Side-chain substitutions in a nanobody directed at a colicin D immunity domain protein

The target was a colicin D immunity protein domain-containing protein from Aneurinibacillus.

Target sequence, possibly a single domain of the protein: MNEEMKKLIQKYLNNEIDIESFSYDFPSLVYDWKHDDVPEEIVDAVGDISEACCNYEPNDDIRAEDEMYLNEKQVRKITEEKYNLILNLGKK

Starting nanobody, numbered sequentially and not by an antibody scheme: EVQLVESGGGLVQAGGSLRLSCAASGSIFRIYRMGWYRQAPGKQRVVVASISIFGGTYYSNSVKGRFTISRDNAKNTVYLQMNSLKPEDTAVYYCWLRDAYFRHYWGQGTQVTVSS

In silico complex, binder last:
Amino acid sequence: MNEEMKKLIQKYLNNEIDIESFSYDFPSLVYDWKHDDVPEEIVDAVGDISEACCNYEPNDDIRAEDEMYLNEKQVRKITEEKYNLILNLGKK
Amino acid sequence: EVQLVESGGGLVQAGGSLRLSCAASGSIFRIYRMGWYRQAPGKQRVVVASISIFGGTYYSNSVKGRFTISRDNAKNTVYLQMNSLKPEDTAVYYCWLRDAYFRHYWGQGTQVTVSS
């Protein structure tokens, strides 16, 4: 992933930006991302984070109507796990 | 102003197929999810299927394996292929989308009627 994506993830995980800002910006970065030369495992992990952002729903009543929606804790957990995976893959 | 234009509803025999289409137009920044909800008479509106801007799909258990959702991001259009239709699929089907600001937009609804 590029430096802009890494910085945005770091800001979110460090509580410098909230879930609403993160889930607005991160999928847009991923949508425009050119990744022809990026290992598939990294692309998949970035995709999992961006899909979690797309499934985030802040309204509890709307979220309760649909099993597909995620709450903030779920998005944060996915983001932490996949970001750590990406960092470990980059050490190779 | 966002507009959703639905097409493809109608009357069909049980076991038959229909294909729904919905085109979104207007000033929309990135439609992160689009899909279909349905409402049978006297029931709450419930999700049928949805698809993210990246192609990730969700299907309700009642339609999984029978319905296929797809989207064309360039056209802001979502499609629902409905196969092996059953009388319990009878409902008004609503196109729906959610943008990057968590705003929800709804179509006018199209009737799907499945006769036995």

Every structure and every effect on binding described here came from computation, not from experiment.

Trial 1. The substitution Y32L replaced a CDR1 tyrosine that hydrogen-bonded to the backbone of target Y24 and lay against target Y24, P27 and C54. As far as binding went, it was predicted to be detrimental, and the starting design remained the parent sequence. The variant could not be placed on the target with confidence. Leucine is hydrophobic but lacks the ring and hydroxyl, so it probably could not both cover this surface and reach the backbone.

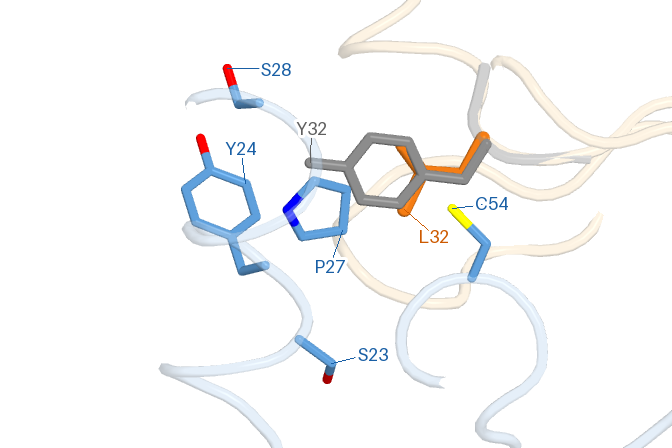
Y32L overlaid on the parent's pose, with the old side chain in gray, the new one in orange, and target S23, Y24, P27, S28 and C54 in blue. These views use one predicted model apiece and draw its polar contacts as dashes; the text follows the consensus of the predictions, so the two can differ.

Trial 2. I53F and H104F were made together. In CDR2, I53 had rested on target Y31, while H104 in CDR3 had hydrogen-bonded to target E57 and touched I62. Introducing the pair greatly decreased predicted affinity, and it was dropped. No reliable binding mode emerged. Phenylalanine could not have supplied histidine's hydrogen bond and may have been too bulky at position 53, but the two effects were not separated.

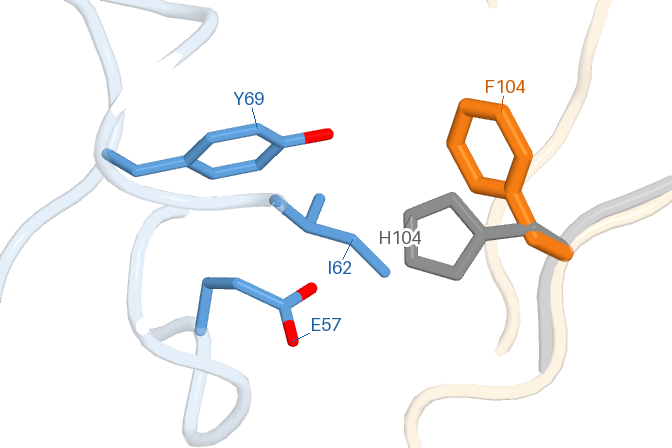
H104F superimposed on the parent's pose, beside target E57, I62 and Y69.

Trial 3. R33M changed a CDR1 arginine that formed a salt bridge with target E51, hydrogen-bonded to N55 and lay against C54 and M68. Under this substitution, modelled affinity moved upward, and the variant became the parent sequence. M33 nestled against target C54, N55 and M68, while binder V47 gained contact with target M68 and binder F54 with target E51. Methionine may have filled this partly nonpolar site without the cost of stripping water from a charge, a cost that a salt bridge does not always repay.

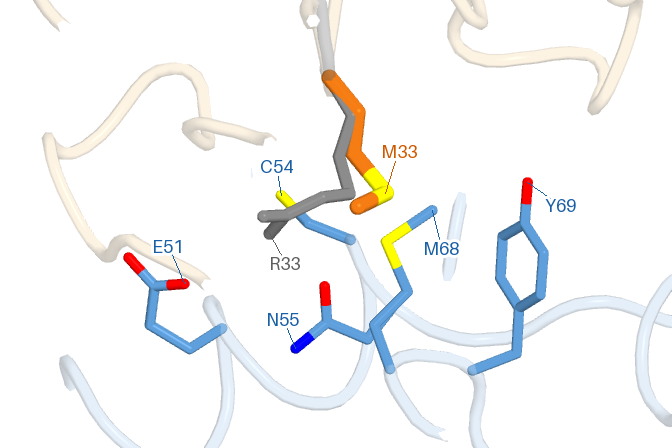
R33M among target E51, C54, N55, M68 and Y69.

Trial 4. F29L exchanged the CDR1 phenylalanine that leaned on target Y24 for a smaller, branched side chain. The variant fell far short of the parent sequence in predicted binding and was set aside. Its position on the target was uncertain. Since both residues are hydrophobic, the reach or flat face of phenylalanine was probably what suited the target's tyrosine.

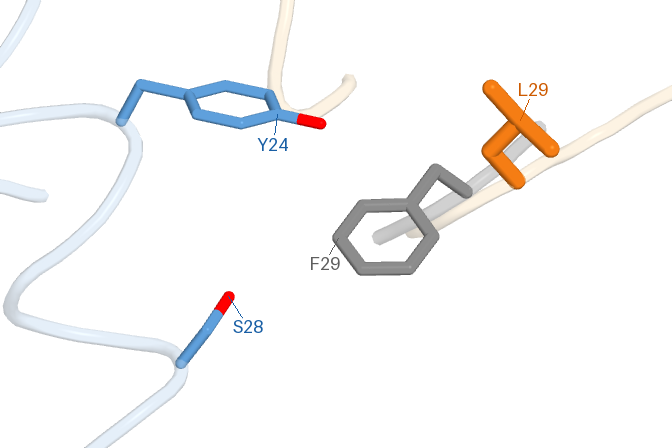
F29L laid onto the parent's pose, near target Y24 and S28.

Trial 5. F29Y added a hydroxyl to the same ring beside target Y24, and G56I replaced a CDR2 glycine whose backbone hydrogen-bonded to target E51. For predicted binding, the combination was severely detrimental, and the parent sequence stood. The modelling gave no dependable complex. A branched side chain at position 56 could have distorted the loop or kept its backbone from E51, although the added hydroxyl could also have been responsible.

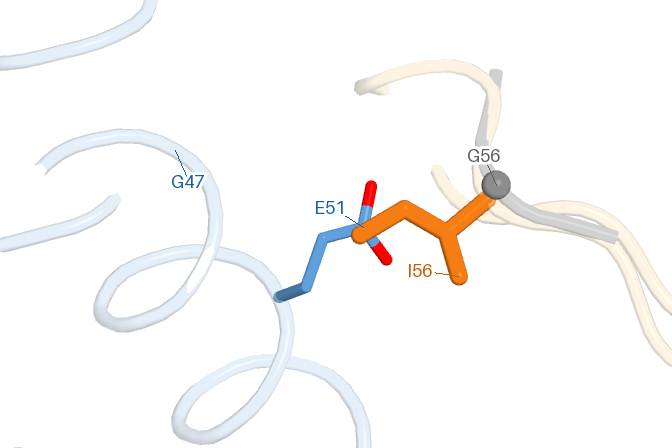
G56I overlaid on the parent's pose, with target G47 and E51.

Trial 6. R98V and F102L altered CDR3. R98 had hydrogen-bonded to the backbone of target C54 and Y56, formed a salt bridge with E57 and touched Y69; F102 had covered target E20, S23, Y56 and P58. Introducing both substitutions sharply decreased computed affinity, so neither was kept. No well-defined interface was obtained. A valine side chain is short and cannot donate hydrogen bonds, and leucine offers less surface than a ring, so either change might have loosened the loop's hold.

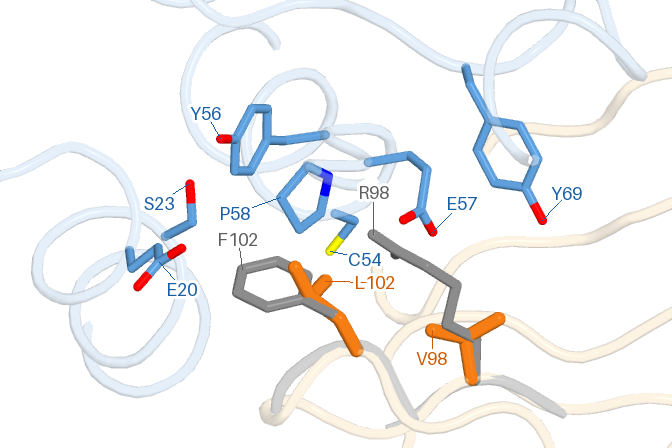
R98V and F102L on the parent's pose, with target E20, S23, C54, Y56, E57, P58 and Y69.

Trial 7. Y101I and F102I replaced neighboring CDR3 aromatics. Y101 had both hydrogen-bonded to and rested on target Y24, and F102 had met target E20, S23, Y56 and P58. Under these substitutions, expected affinity moved steeply downward, leaving the parent sequence in place. New contacts could not be assigned reliably. Adjacent beta-branched residues may have reshaped the loop, or the loss of ring surface may have cost too much packing.

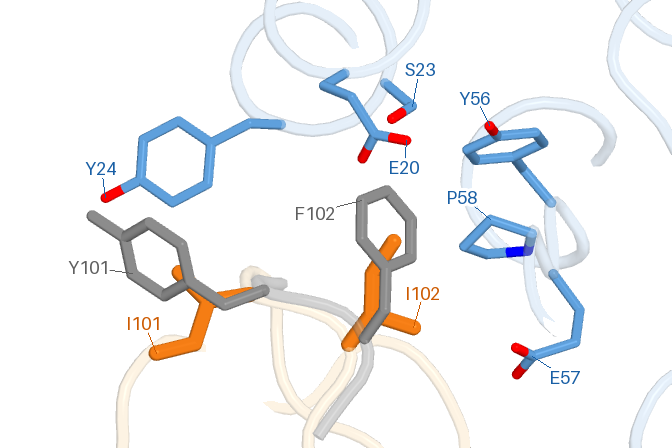
Y101I and F102I with target E20, S23, Y24, Y56, E57 and P58.

Trial 8. R98K changed the arginine that engaged target E57, Y69 and the backbone of C54 and Y56, while Y101R changed the tyrosine bonded to target Y24. This pair far outperformed the parent sequence in predicted binding, and both substitutions were carried forward. K98 retained the backbone hydrogen bonds and the Y69 contact but not the salt bridge, and R101 lay along Y24 without a hydrogen bond. Binder Y32 traded a hydrogen bond to target S28 for one to the backbone of S23, and binder F54 lost touch with target E51. These contacts did not readily explain so large a gain, and neither substitution could be credited alone.

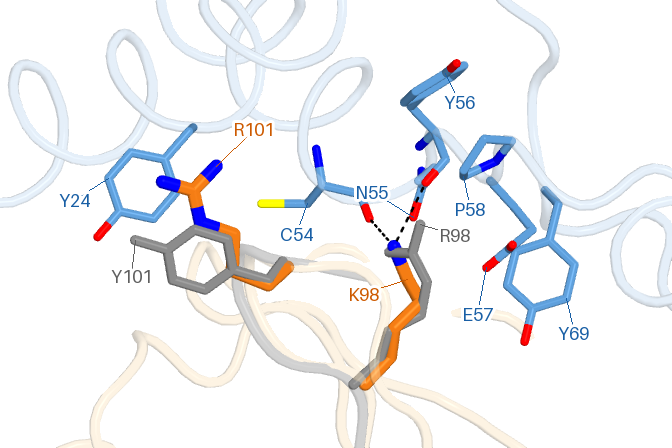
R98K and Y101R with target Y24, C54, Y56, E57 and Y69.

Trial 9. F54L replaced the CDR2 ring seated among target P27, V30, Y31, S50 and C54. In terms of computed binding, it was strongly detrimental and was not retained. L54 reached only V30 and Y31. Elsewhere, binder R30 parted from target Y31, and binder K98 from target Y69. Leucine was apparently too small to span this largely nonpolar site, in which phenylalanine had bridged separate helical stretches of the target.

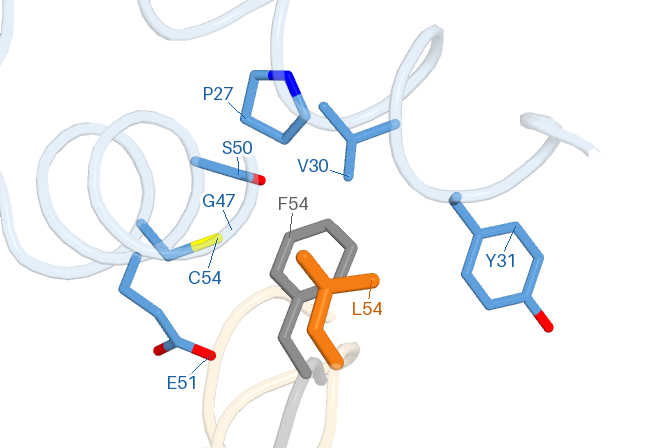
F54L among target P27, V30, Y31, S50, E51 and C54.

Trial 10. F54G removed that same ring from its site around target V30 and Y31, and F102G removed the one lying on target E20, Y56 and P58. Introducing the glycines greatly decreased modelled affinity, and the parent sequence was kept. G54 only grazed target E51, and G102 made no lasting contact. Binder R30 and Y32 found new hydrogen bonds at target S28, but binder Y32, G56 and K98 lost their respective interactions with target S23, E51 and Y69. Lost packing and more flexible loops were both plausible causes.

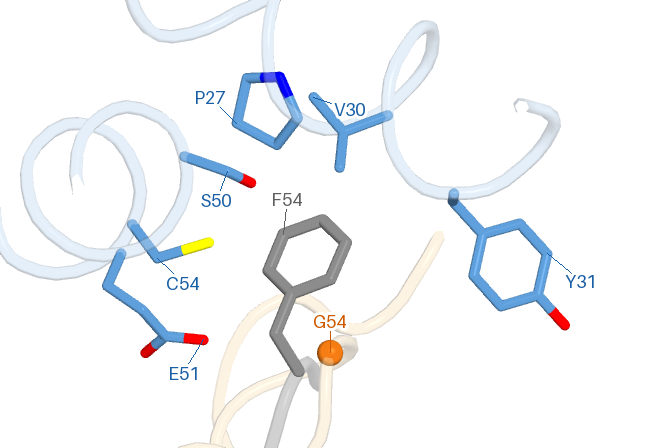
F54G with target P27, V30, Y31, S50, E51 and C54.

Trial 11. Y58S and W96F reduced two aromatic side chains. Y58 in CDR2 had hydrogen-bonded to target E67 and pressed against E67 and M68, while W96 in CDR3 had touched target M68 and Y69. With these substitutions, predicted affinity fell a long way, and both were discarded. The binder took up no trustworthy orientation. Smaller residues probably left target M68 less well enclosed, though the share of each substitution was unknown.

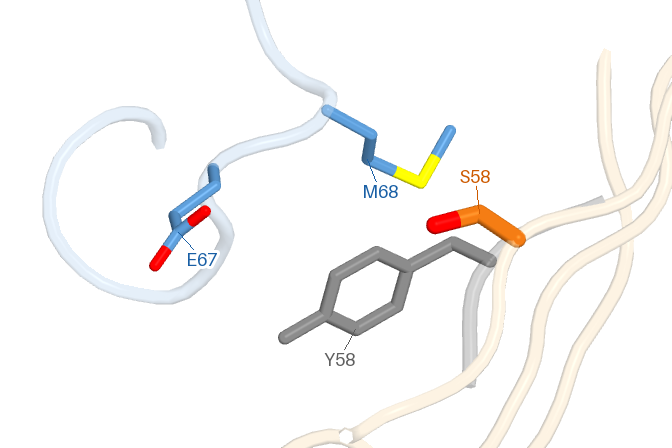
Y58S beside target E67 and M68.

Trial 12. S52R and G55A both lay in CDR2, where S52 had hydrogen-bonded to target E51 and G55 had just brushed it. The variant underperformed the parent sequence by a wide margin in modelled binding and went no further. Its contacts remained unresolved. Although arginine complements glutamate in charge, it may not have fitted where a short serine already reached E51. The methyl group of A55 might also have strained the loop.

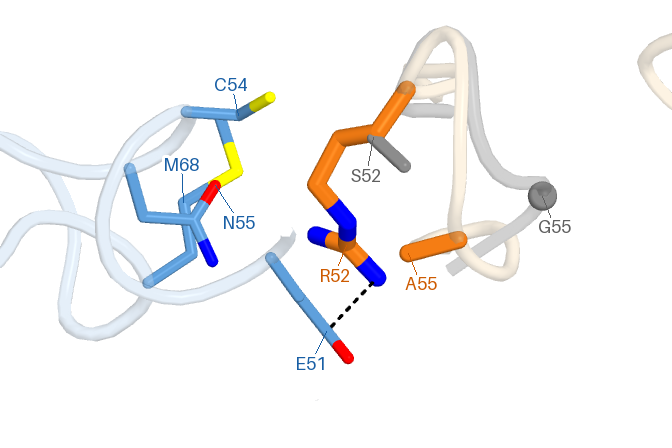
S52R and G55A near target E51, C54, N55 and M68.

Trial 13. W96G took away the indole that met target M68 and Y69, and F102M put a flexible chain in place of the ring on target E20, Y56 and P58. As far as predicted binding went, the pair was highly detrimental, and the parent sequence was unchanged. No convincing arrangement of the two proteins was found. Removing tryptophan probably opened a cavity at the base of CDR3, and methionine may have been a poor match for a surface that had held a ring.

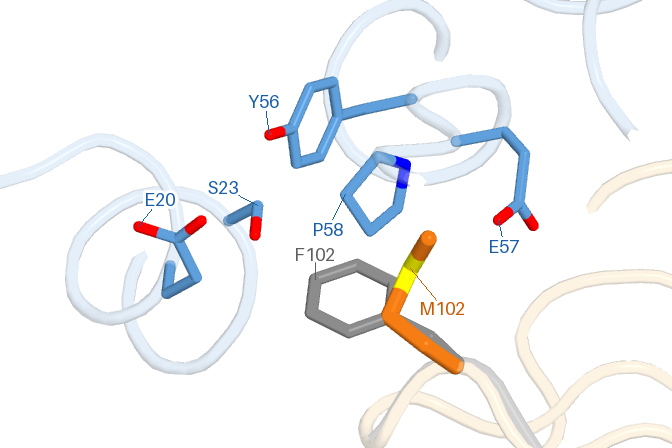
F102M superimposed on the parent's pose, with target E20, S23, Y56, E57 and P58.

Trial 14. Y32E was combined with S52L. Y32 had hydrogen-bonded to the backbone of target S23 and Y24 while covering P27 and C54, and S52 had bonded to target E51. Introducing these substitutions decreased expected affinity severely, and they were rejected. The modelled complex was too uncertain to interpret. Glutamate would have brought a charge against nonpolar groups, and leucine had no hydroxyl to offer E51, so either could have accounted for the loss.

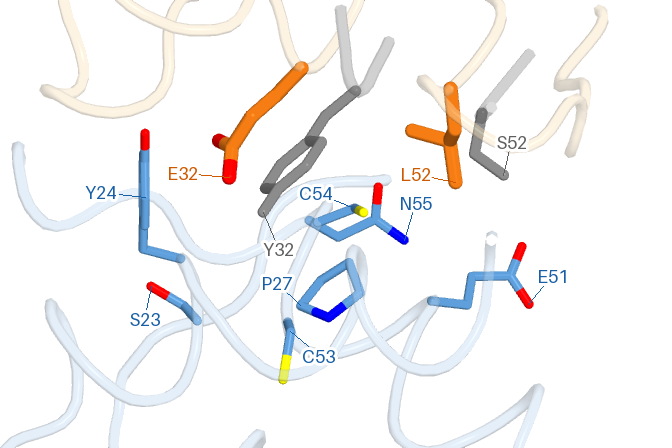
Y32E and S52L with target S23, Y24, P27, E51 and C54.

Trial 15. R30Q and I53L changed two residues that touched target Y31; R30, in CDR1, had also hydrogen-bonded to target S28. Under this pair, computed affinity hardly moved, and the parent sequence was retained. Q30 only skimmed Y31, whereas L53 touched both Y31 and target C54. Binder Y37 shifted from target D66 to E65, binder S50 gained a hydrogen bond to target D66, and binder V47 left target M68. Either both positions were tolerant, or the gains and losses offset one another.

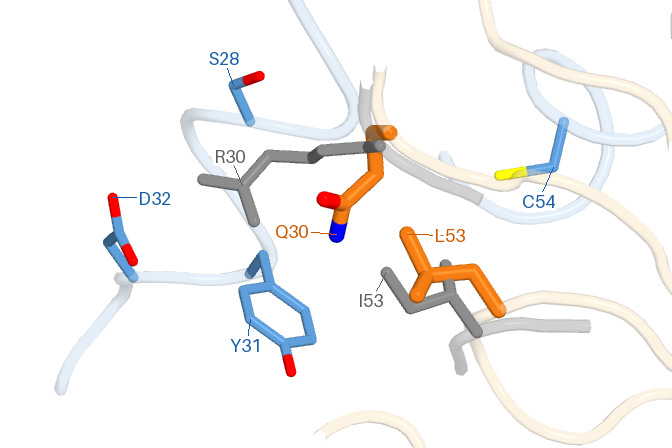
R30Q and I53L near target S28, Y31, D32 and C54.

Trial 16. S52K replaced the serine bonded to target E51, and Y58T replaced the tyrosine that bonded to target E67 and lay over E67 and M68. In predicted binding, the variant stood far below the parent sequence and was abandoned. Its placement on the target was unreliable. Lysine may have crowded position 52, and threonine probably lacked tyrosine's reach. Both readings agreed with earlier trials, but neither position had been changed alone.

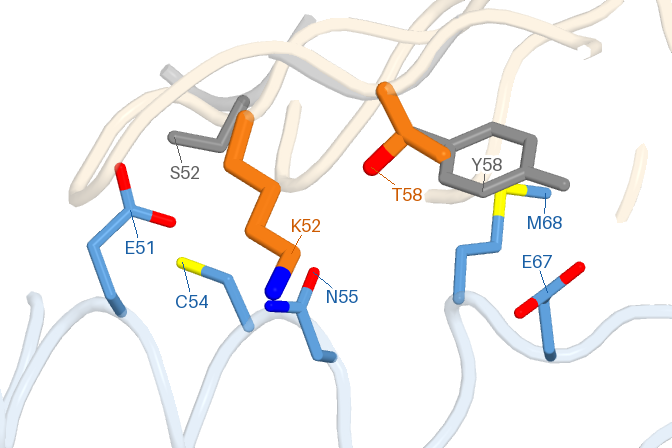
S52K and Y58T laid onto the parent's pose, with target E51, C54, N55, E67 and M68.

Trial 17. R30M replaced the arginine that hydrogen-bonded to target S28 and touched Y31, and F102Y added a hydroxyl to the ring on target E20, Y56 and P58. For binding the target, the pair was predicted to be beneficial, and it was adopted. M30 gave up the hydrogen bond and lay across target P27, S28 and Y31. Y102 preserved the ring's contacts and added a hydrogen bond to target S23. Broader nonpolar packing, the new polar interaction or both could have produced the gain.

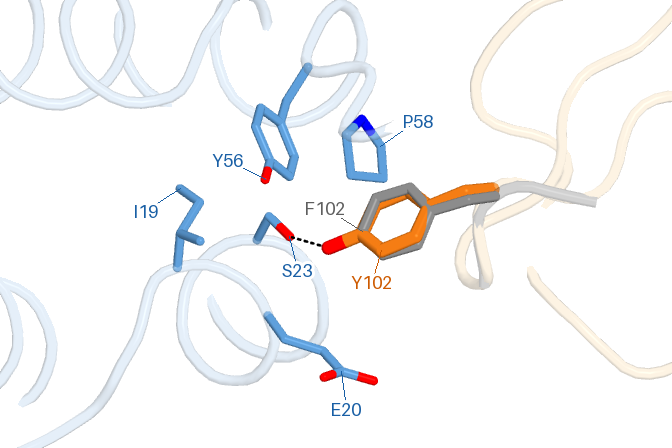
F102Y among target I19, E20, S23, Y56 and P58.

The best design overall carried R30M, R33M, R98K, Y101R and F102Y. It was predicted to bind far better than the starting nanobody, and its interface was modelled with confidence.

Final sequence: EVQLVESGGGLVQAGGSLRLSCAASGSIFMIYMMGWYRQAPGKQRVVVASISIFGGTYYSNSVKGRFTISRDNAKNTVYLQMNSLKPEDTAVYYCWLKDARYRHYWGQGTQVTVSS

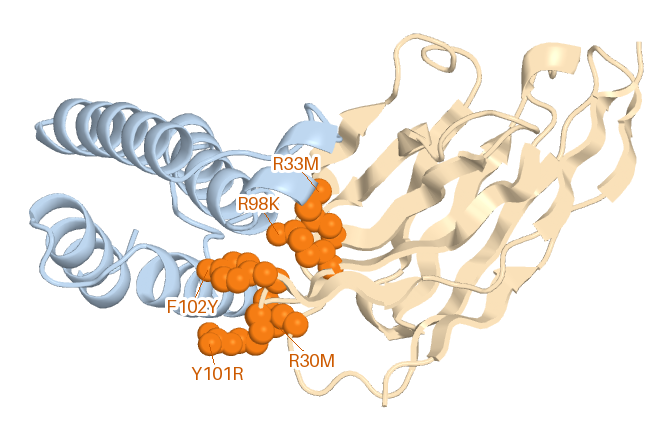
The whole final complex, with the target in pale blue, the binder in pale orange and the side chains that differ from the start as orange spheres.

Against this target, the predictions favored a binder with aromatic side chains in all three CDRs. Single substitutions gave the clearest evidence: F29 against target Y24, Y32 over target P27 and C54 with hydrogen bonds to the nearby backbone, and F54 among target P27, V30, Y31, S50 and C54. Leucine was an inadequate replacement for each. Paired substitutions suggested, less directly, keeping binder Y58 and W96 around target M68, and a ring at position 102 on target E20, Y56 and P58, where tyrosine could also reach S23.

Between the rings, the predictions favored methionine over arginine at binder position 33, even at the price of a salt bridge. Methionine at 30 was favored in company with Y102, as was the pairing of K98, which bonded to the target backbone, with R101 on target Y24. The preferred designs also kept small residues at binder positions 52, 55 and 56, close to target E51, although these were only ever varied in pairs. The changes to avoid, on this computed evidence, were trimming the main aromatic contacts, crowding the approach to E51 even with a complementary charge, and probably removing the hydrogen-bonding groups at binder positions 98 and 104.